A tryptophan sits in a loop just ahead of the paired cysteines of the target, a thioredoxin family protein from an unclassified Methyloversatilis. Its broad indole ring offers a nonpolar surface beside a cluster of acidic residues. All structures and outcomes here were computed rather than measured, and real binding may differ.

Target sequence: MAKEWTVFVLCAEWCGVCRAFQPACQSFVQANPEVGLYWIDIEDEADRLGSLEVETFPTIAIARGADPVFFGPMKPDMRQIESLMNARQDKAWCSEEGGQWVRALMEAFTRSDDGKC

Starting minibinder, 82 residues: SIFTKKLTAAQVKAIFKRELGKKYTVDERELDMLLVKYDTAGDGKLTFKEIKKIVQHYNDKYHNPKIMRAIFKSARDALRAQ

Predicted starting complex, target first:
Amino acid sequence: MAKEWTVFVLCAEWCGVCRAFQPACQSFVQANPEVGLYWIDIEDEADRLGSLEVETFPTIAIARGADPVFFGPMKPDMRQIESLMNARQDKAWCSEEGGQWVRALMEAFTRSDDGKC
Amino acid sequence: SIFTKKLTAAQVKAIFKRELGKKYTVDERELDMLLVKYDTAGDGKLTFKEIKKIVQHYNDKYHNPKIMRAIFKSARDALRAQ
């Protein structure tokens, strides 16, 4: 079953801001079962990320269902992410290029055979 | 996969000296100590994960993500070439 919300947190273990943010991400997911959150270490996942360049940490991507909602740098604060999910929006808060990156992340990380026999 | 391969301490040292040296004076004694510290197998080689610990040290010191990413690019290239 697809989650209503998907959140990608693009980070790196060697970055102190990222390490400090990870527990808040884990707590948020536990409290919000309708959200699929992927904390991605850009060094570990370089091959799956392809040509995506992350210049600022954290960089956040958000989708609702299959639709891109947000792509860009953000303060390491889940309240900003919650605010975006609670907002009533007719249009995405990202460029066309940002939307293409959200779709690529969805393809790379959320397609899974896990649980198949 | 790069996660099953290692680089020698000499290879890792050369990468760090080159990339850090673009902007900083490299303290080779410090770098030598880190290469020994994170070689947990004691075989004169470092895994990708062990290299990440050294990068963490230098980013905590210099706060320069661009150089840290360049180090990782060089390390991945060297691991793939094996």

The binder's third and fourth helices surrounded that tryptophan, target Trp14, with Val55, Gln56, Asn59, Pro65, Met68, Arg69 and Phe72. Binder Lys52 formed salt bridges with target Glu13, Asp41 and Asp44, while binder Arg76 and Arg80 paired with target Glu43 and Asp47, respectively. Below, residues belong to the binder unless marked as the target's, and each variant was made from and compared with the best design so far.

Per the model, Gln56Ile + Phe72Lys probably impaired recognition of the target severely. Gln56 had hydrogen-bonded to target Arg19, and Phe72 had rested against target Trp14 and Glu43. The variant could not be placed reliably, and neither swap could be blamed alone.

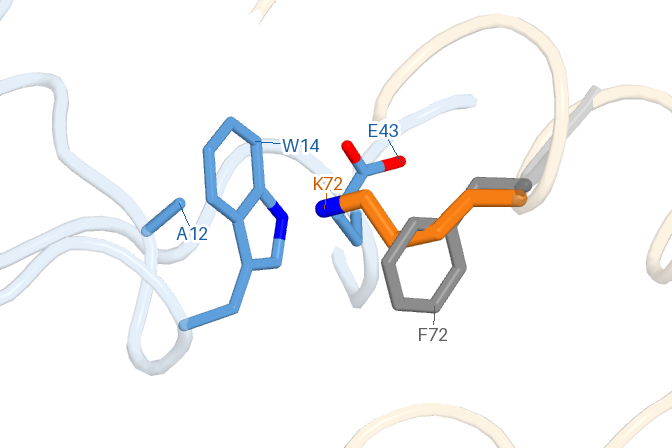
Phe72Lys laid onto the earlier design's pose near target Trp14 and Glu43, with the old side chain gray, the new one orange and target residues blue. Here and below, any dashes link polar atoms that lie close in one sampled model; the text goes by what most predictions agree on, which may be fewer bonds.

The Phe48His variant was predicted to bind about equally well and was set aside. Histidine preserved the third helix's contact with target Glu43 and added a hydrogen bond to target Asp44, which perhaps only repaid the cost of shedding water.

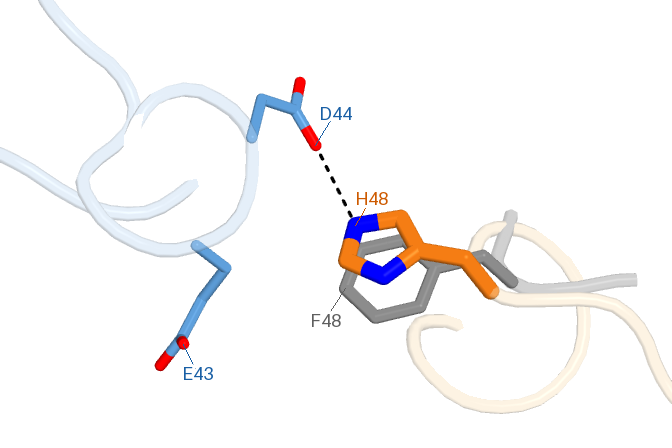
Phe48His beside target Glu43 and Asp44.

Asn59Phe seemed to help predicted binding and was carried forward. Asparagine had touched target Trp14, whereas the ring reached target Cys15 too, plausibly covering more nonpolar surface. Elsewhere, Arg69 gained a salt bridge to target Glu43, and Asp60 lost its bridge to target Arg19.

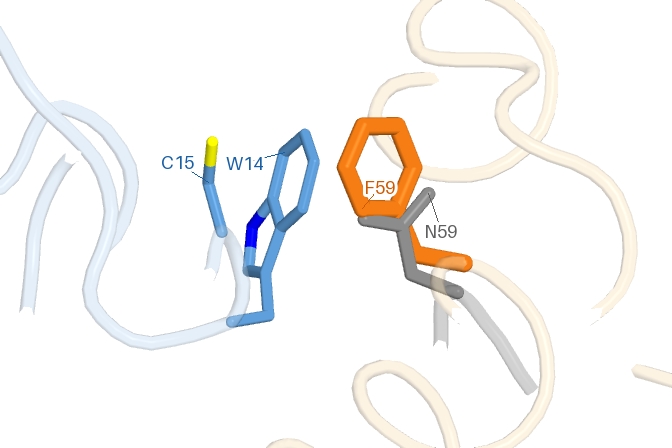
Asn59Phe beside target Trp14 and Cys15.

In the model, Lys52Val + Phe59Tyr probably weakened recognition greatly. Valine could not replace lysine's salt bridges, and tyrosine added a hydroxyl to the ring that had met target Trp14 and Cys15. No dependable complex emerged to show the new contacts.

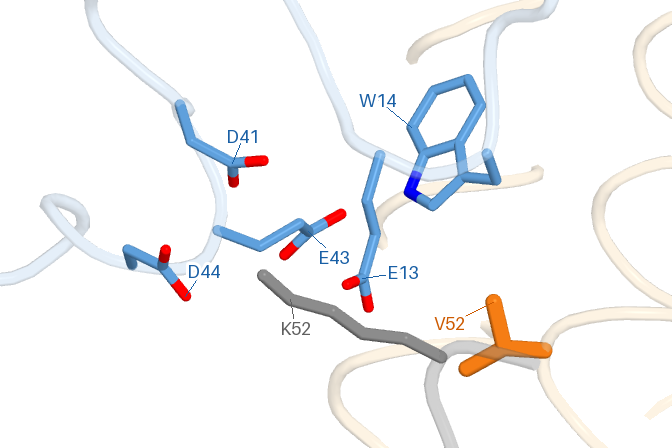
Lys52Val near target Glu13, Asp41 and Asp44.

The Lys52Ala variant was expected to bind far worse. Alanine merely grazed target Trp14, and although Lys49 picked up target Glu13 and Asp44, this did not compensate. The lone swap suggested that the acidic cluster needed a positive charge delivered from position 52.

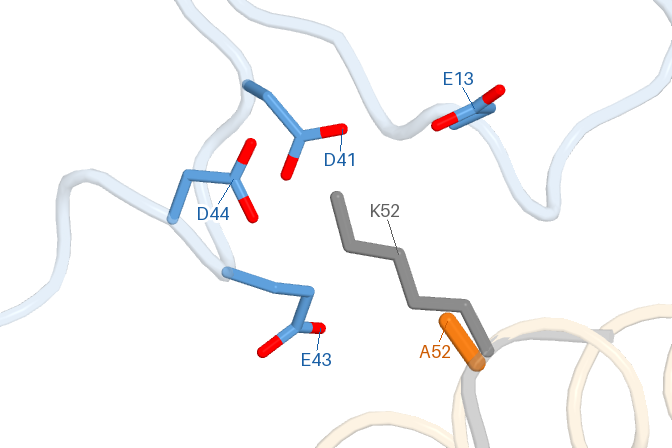
Lys52Ala near target Glu13, Asp41, Glu43 and Asp44.

Gln56Val + Phe59Met seemed to hurt modelled binding. Valine touched target Glu13 and Trp14 but gave up the hydrogen bond to target Arg19, and methionine missed target Cys15. Val55 and Met68 also lost contact with target Trp14, suggesting a looser fit around the indole.

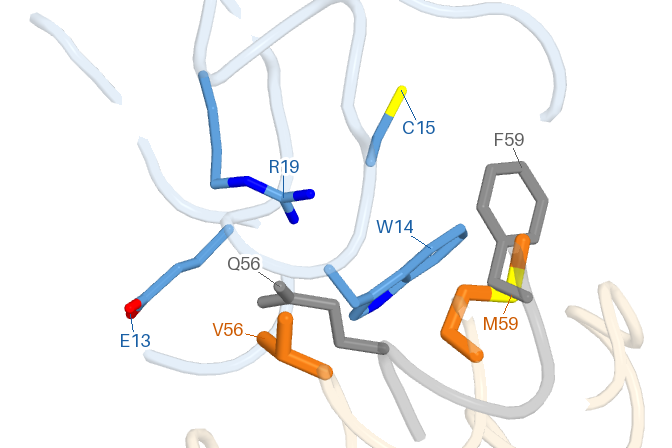
Gln56Val + Phe59Met with target Glu13, Trp14, Cys15 and Arg19.

According to the model, Phe72Ile + Arg76Ile probably damaged recognition badly. These fourth-helix swaps removed a ring lying against target Trp14 and an arginine that held both the backbone and carboxylate of target Glu43. Isoleucine's side chain cannot make such polar bonds, and the variant's placement was uncertain.

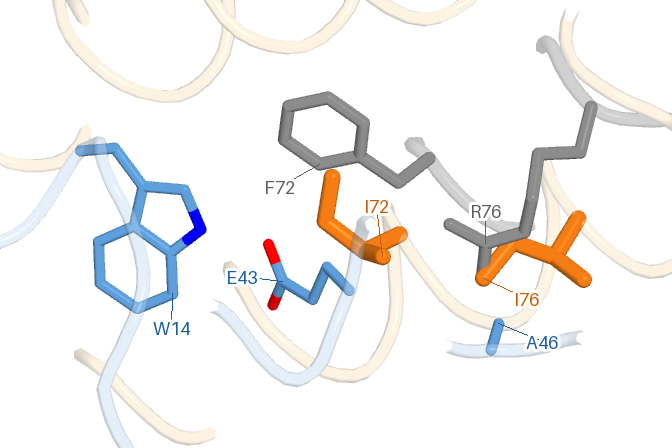
Phe72Ile + Arg76Ile with target Trp14, Glu43 and Ala46.

The Gln56Trp + Met68Phe variant was computed to bind far worse. Trp56 touched target Glu13, Trp14 and Arg19 without glutamine's hydrogen bond, Phe68 lost methionine's contact with target Trp14, and Arg69 lost its salt bridge. The rigid rings may have crowded the site.

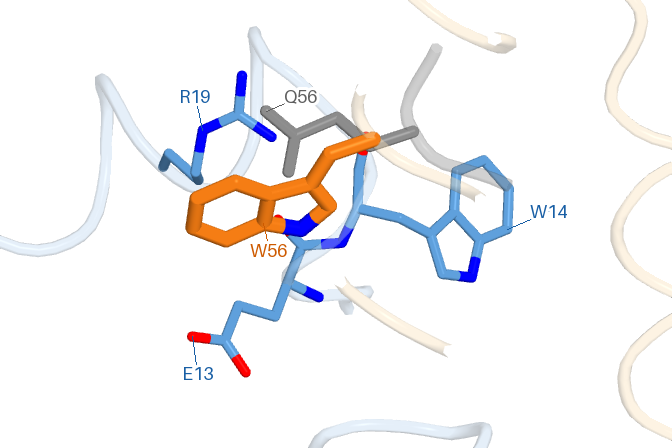
Gln56Trp beside target Glu13, Trp14 and Arg19.

Gln56Ala + Tyr58Phe seemed not to matter for predicted binding and was not kept. Alanine still met target Trp14, and position 58 made no lasting target contact with either ring. The lost hydrogen bond to target Arg19 therefore appeared dispensable.

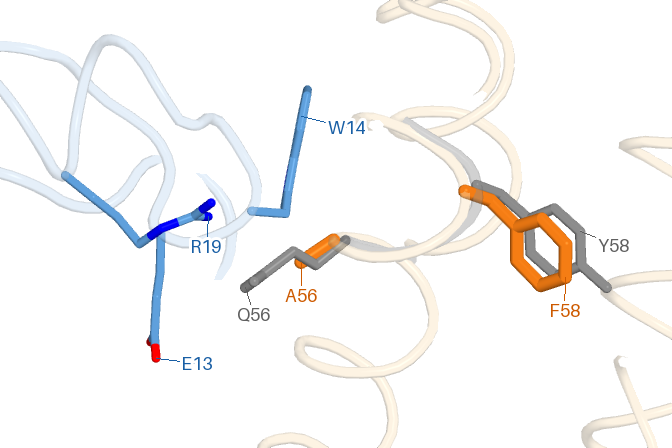
Gln56Ala + Tyr58Phe with target Glu13, Trp14 and Arg19.

Per the model, Pro65Ile + Phe72Leu probably enhanced recognition, and both swaps joined the best design so far. Proline had only brushed target Trp14, Glu55 and Phe57, whereas isoleucine settled against target Trp14 and Phe57. Leucine kept phenylalanine's partners. Fuller packing at position 65 was a plausible cause, though it was not tested alone.

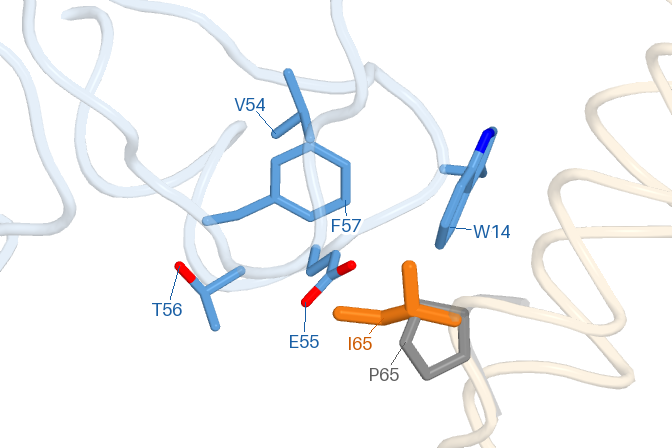
Pro65Ile beside target Trp14, Glu55 and Phe57.

The Phe3Ile + Leu72Phe variant was predicted to bind far worse. In a binder loop, position 3 lost contact with target Asp44, while the restored Phe72 met target Trp14 and Glu43 as leucine had. These modest changes did not explain so large a drop.

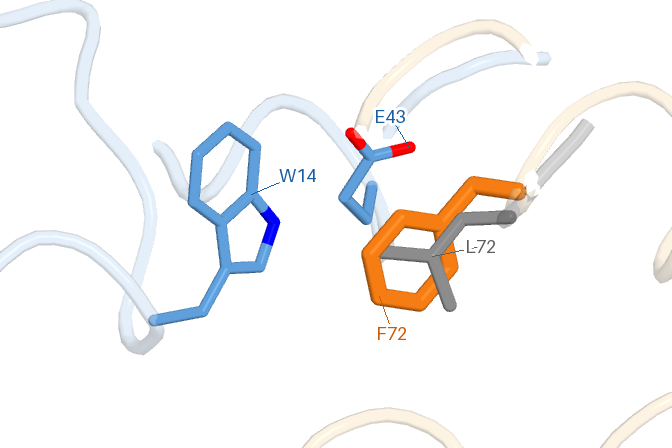
Leu72Phe beside target Trp14 and Glu43.

Phe3Asn + Arg69Leu appeared to hurt computed binding. Position 3 again let go of target Asp44. Leu69 stayed against target Trp14 and Ile42 but could not form arginine's salt bridge to target Glu43, and Lys52 lost its bridge to target Asp41. Weaker charge pairing may have outweighed the new packing made by Phe59 and Ile65.

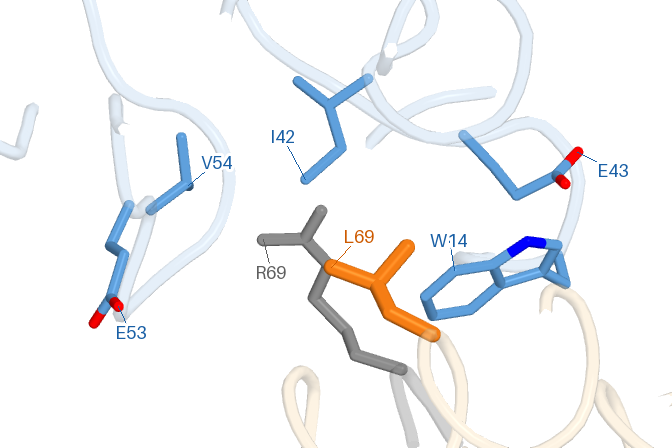
Arg69Leu with target Trp14, Ile42 and Glu43.

By the model's account, Lys52Tyr + Leu72Trp probably impaired recognition severely. Tyrosine removed the charge facing the acidic cluster, and tryptophan added bulk where leucine had met target Trp14 and Glu43. No reliable arrangement was found, but Lys52Ala suggested that losing the lysine could suffice.

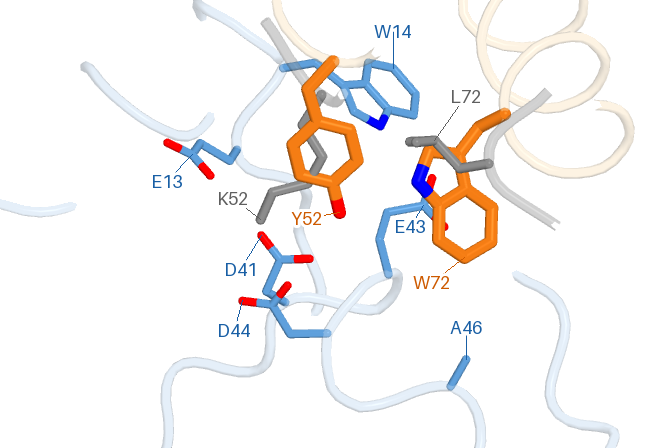
Lys52Tyr + Leu72Trp with target Glu13, Trp14, Asp41, Glu43 and Asp44.

The Val55Met variant was expected to bind far worse. Both side chains touched target Trp14, but Gln56 lost its hydrogen bond to target Arg19 as Lys53 gained a bridge to target Glu13. The contacts left the large loss unexplained, though the longer methionine may have fitted poorly.

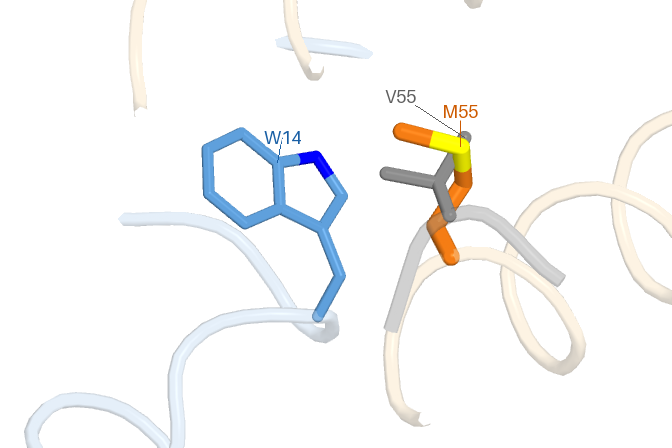
Val55Met beside target Trp14.

Leu72Met + Asp77Ala seemed to help modelled binding, and both swaps were retained. Methionine kept the contacts with target Trp14 and Glu43, position 77 had no stable target contact before or after, and Lys73 gained a salt bridge to target Glu53. Removing the nearby aspartate may have freed that lysine, or flexible methionine may have fitted better.

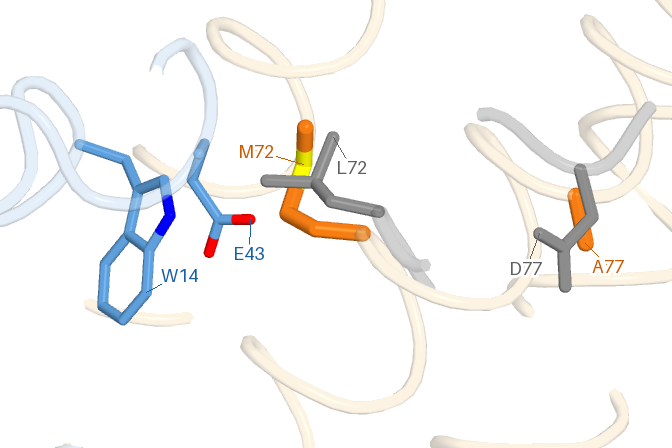
Leu72Met + Asp77Ala with target Trp14 and Glu43.

In the model, Lys52Glu + Gln56Glu probably impaired recognition. Glu52 touched target Trp14 but put negative charge near target Asp41 and Asp44, lysine's former partners. New salt bridges from Glu56 to target Arg19 and from Lys49 to target Asp44 may have softened the penalty.

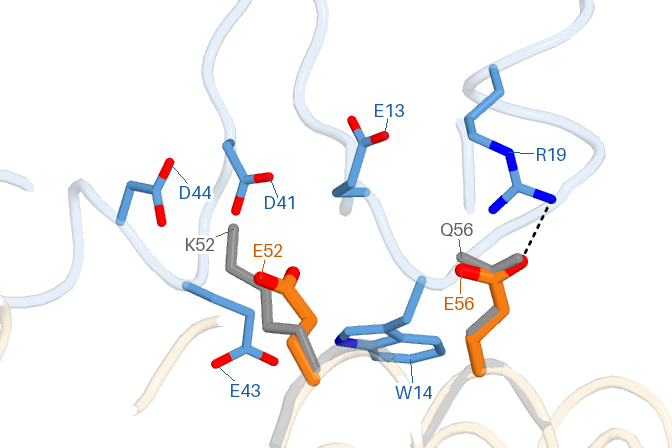
Lys52Glu + Gln56Glu with target Trp14, Arg19, Asp41 and Asp44.

The Phe59Tyr variant was predicted to bind about equally well, so phenylalanine stayed. Either ring lay against target Trp14 and Cys15. This tolerance pointed to Lys52Val as the likelier cause of the earlier loss with Lys52Val + Phe59Tyr.

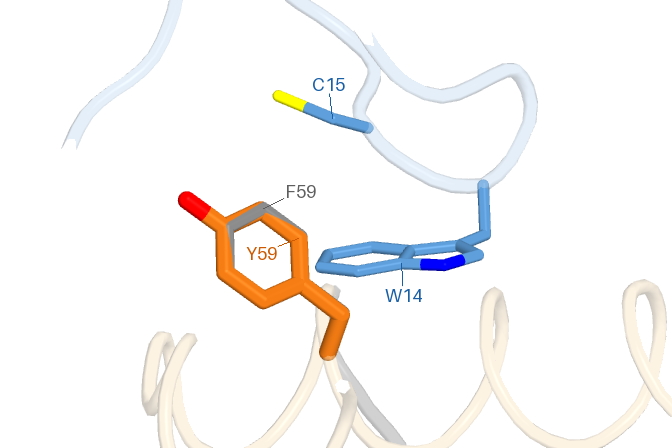
Phe59Tyr beside target Trp14 and Cys15.

The best design overall carried Asn59Phe + Pro65Ile + Phe72Met + Asp77Ala. It was predicted to bind far better than the starting design, with a confidently modelled interface.

Final sequence: SIFTKKLTAAQVKAIFKRELGKKYTVDERELDMLLVKYDTAGDGKLTFKEIKKIVQHYFDKYHNIKIMRAIMKSARAALRAQ

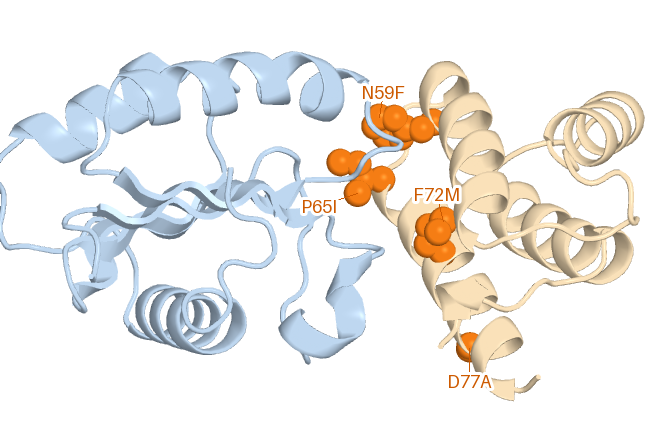
The final complex, with the target pale blue, the binder pale orange and side chains that differ from the start as orange spheres.

The predictions favored a largely nonpolar collar around target Trp14: compact valine at 55, an aromatic ring at 59 that also reached target Cys15, and methionines at 68 and 72. Isoleucine at 65 extended the interface along the target loop from Glu55 to Phe57, while position 56 tolerated alanine in place of glutamine.

Around that collar, they favored positive side chains facing the target's acids. The evidence was clearest for Lys52, set among target Glu13, Asp41 and Asp44. The best design also paired Arg69 and Arg76 with target Glu43, Lys73 with target Glu53, and Arg80 with target Asp47. The predictions argued against removing or reversing the charge at 52 and against lengthening Val55 to methionine. Less certainly, because those swaps came in pairs, they disfavored replacing Phe3, Arg69 or Arg76, putting large rings at 56 and 68, and placing lysine, isoleucine or tryptophan at 72.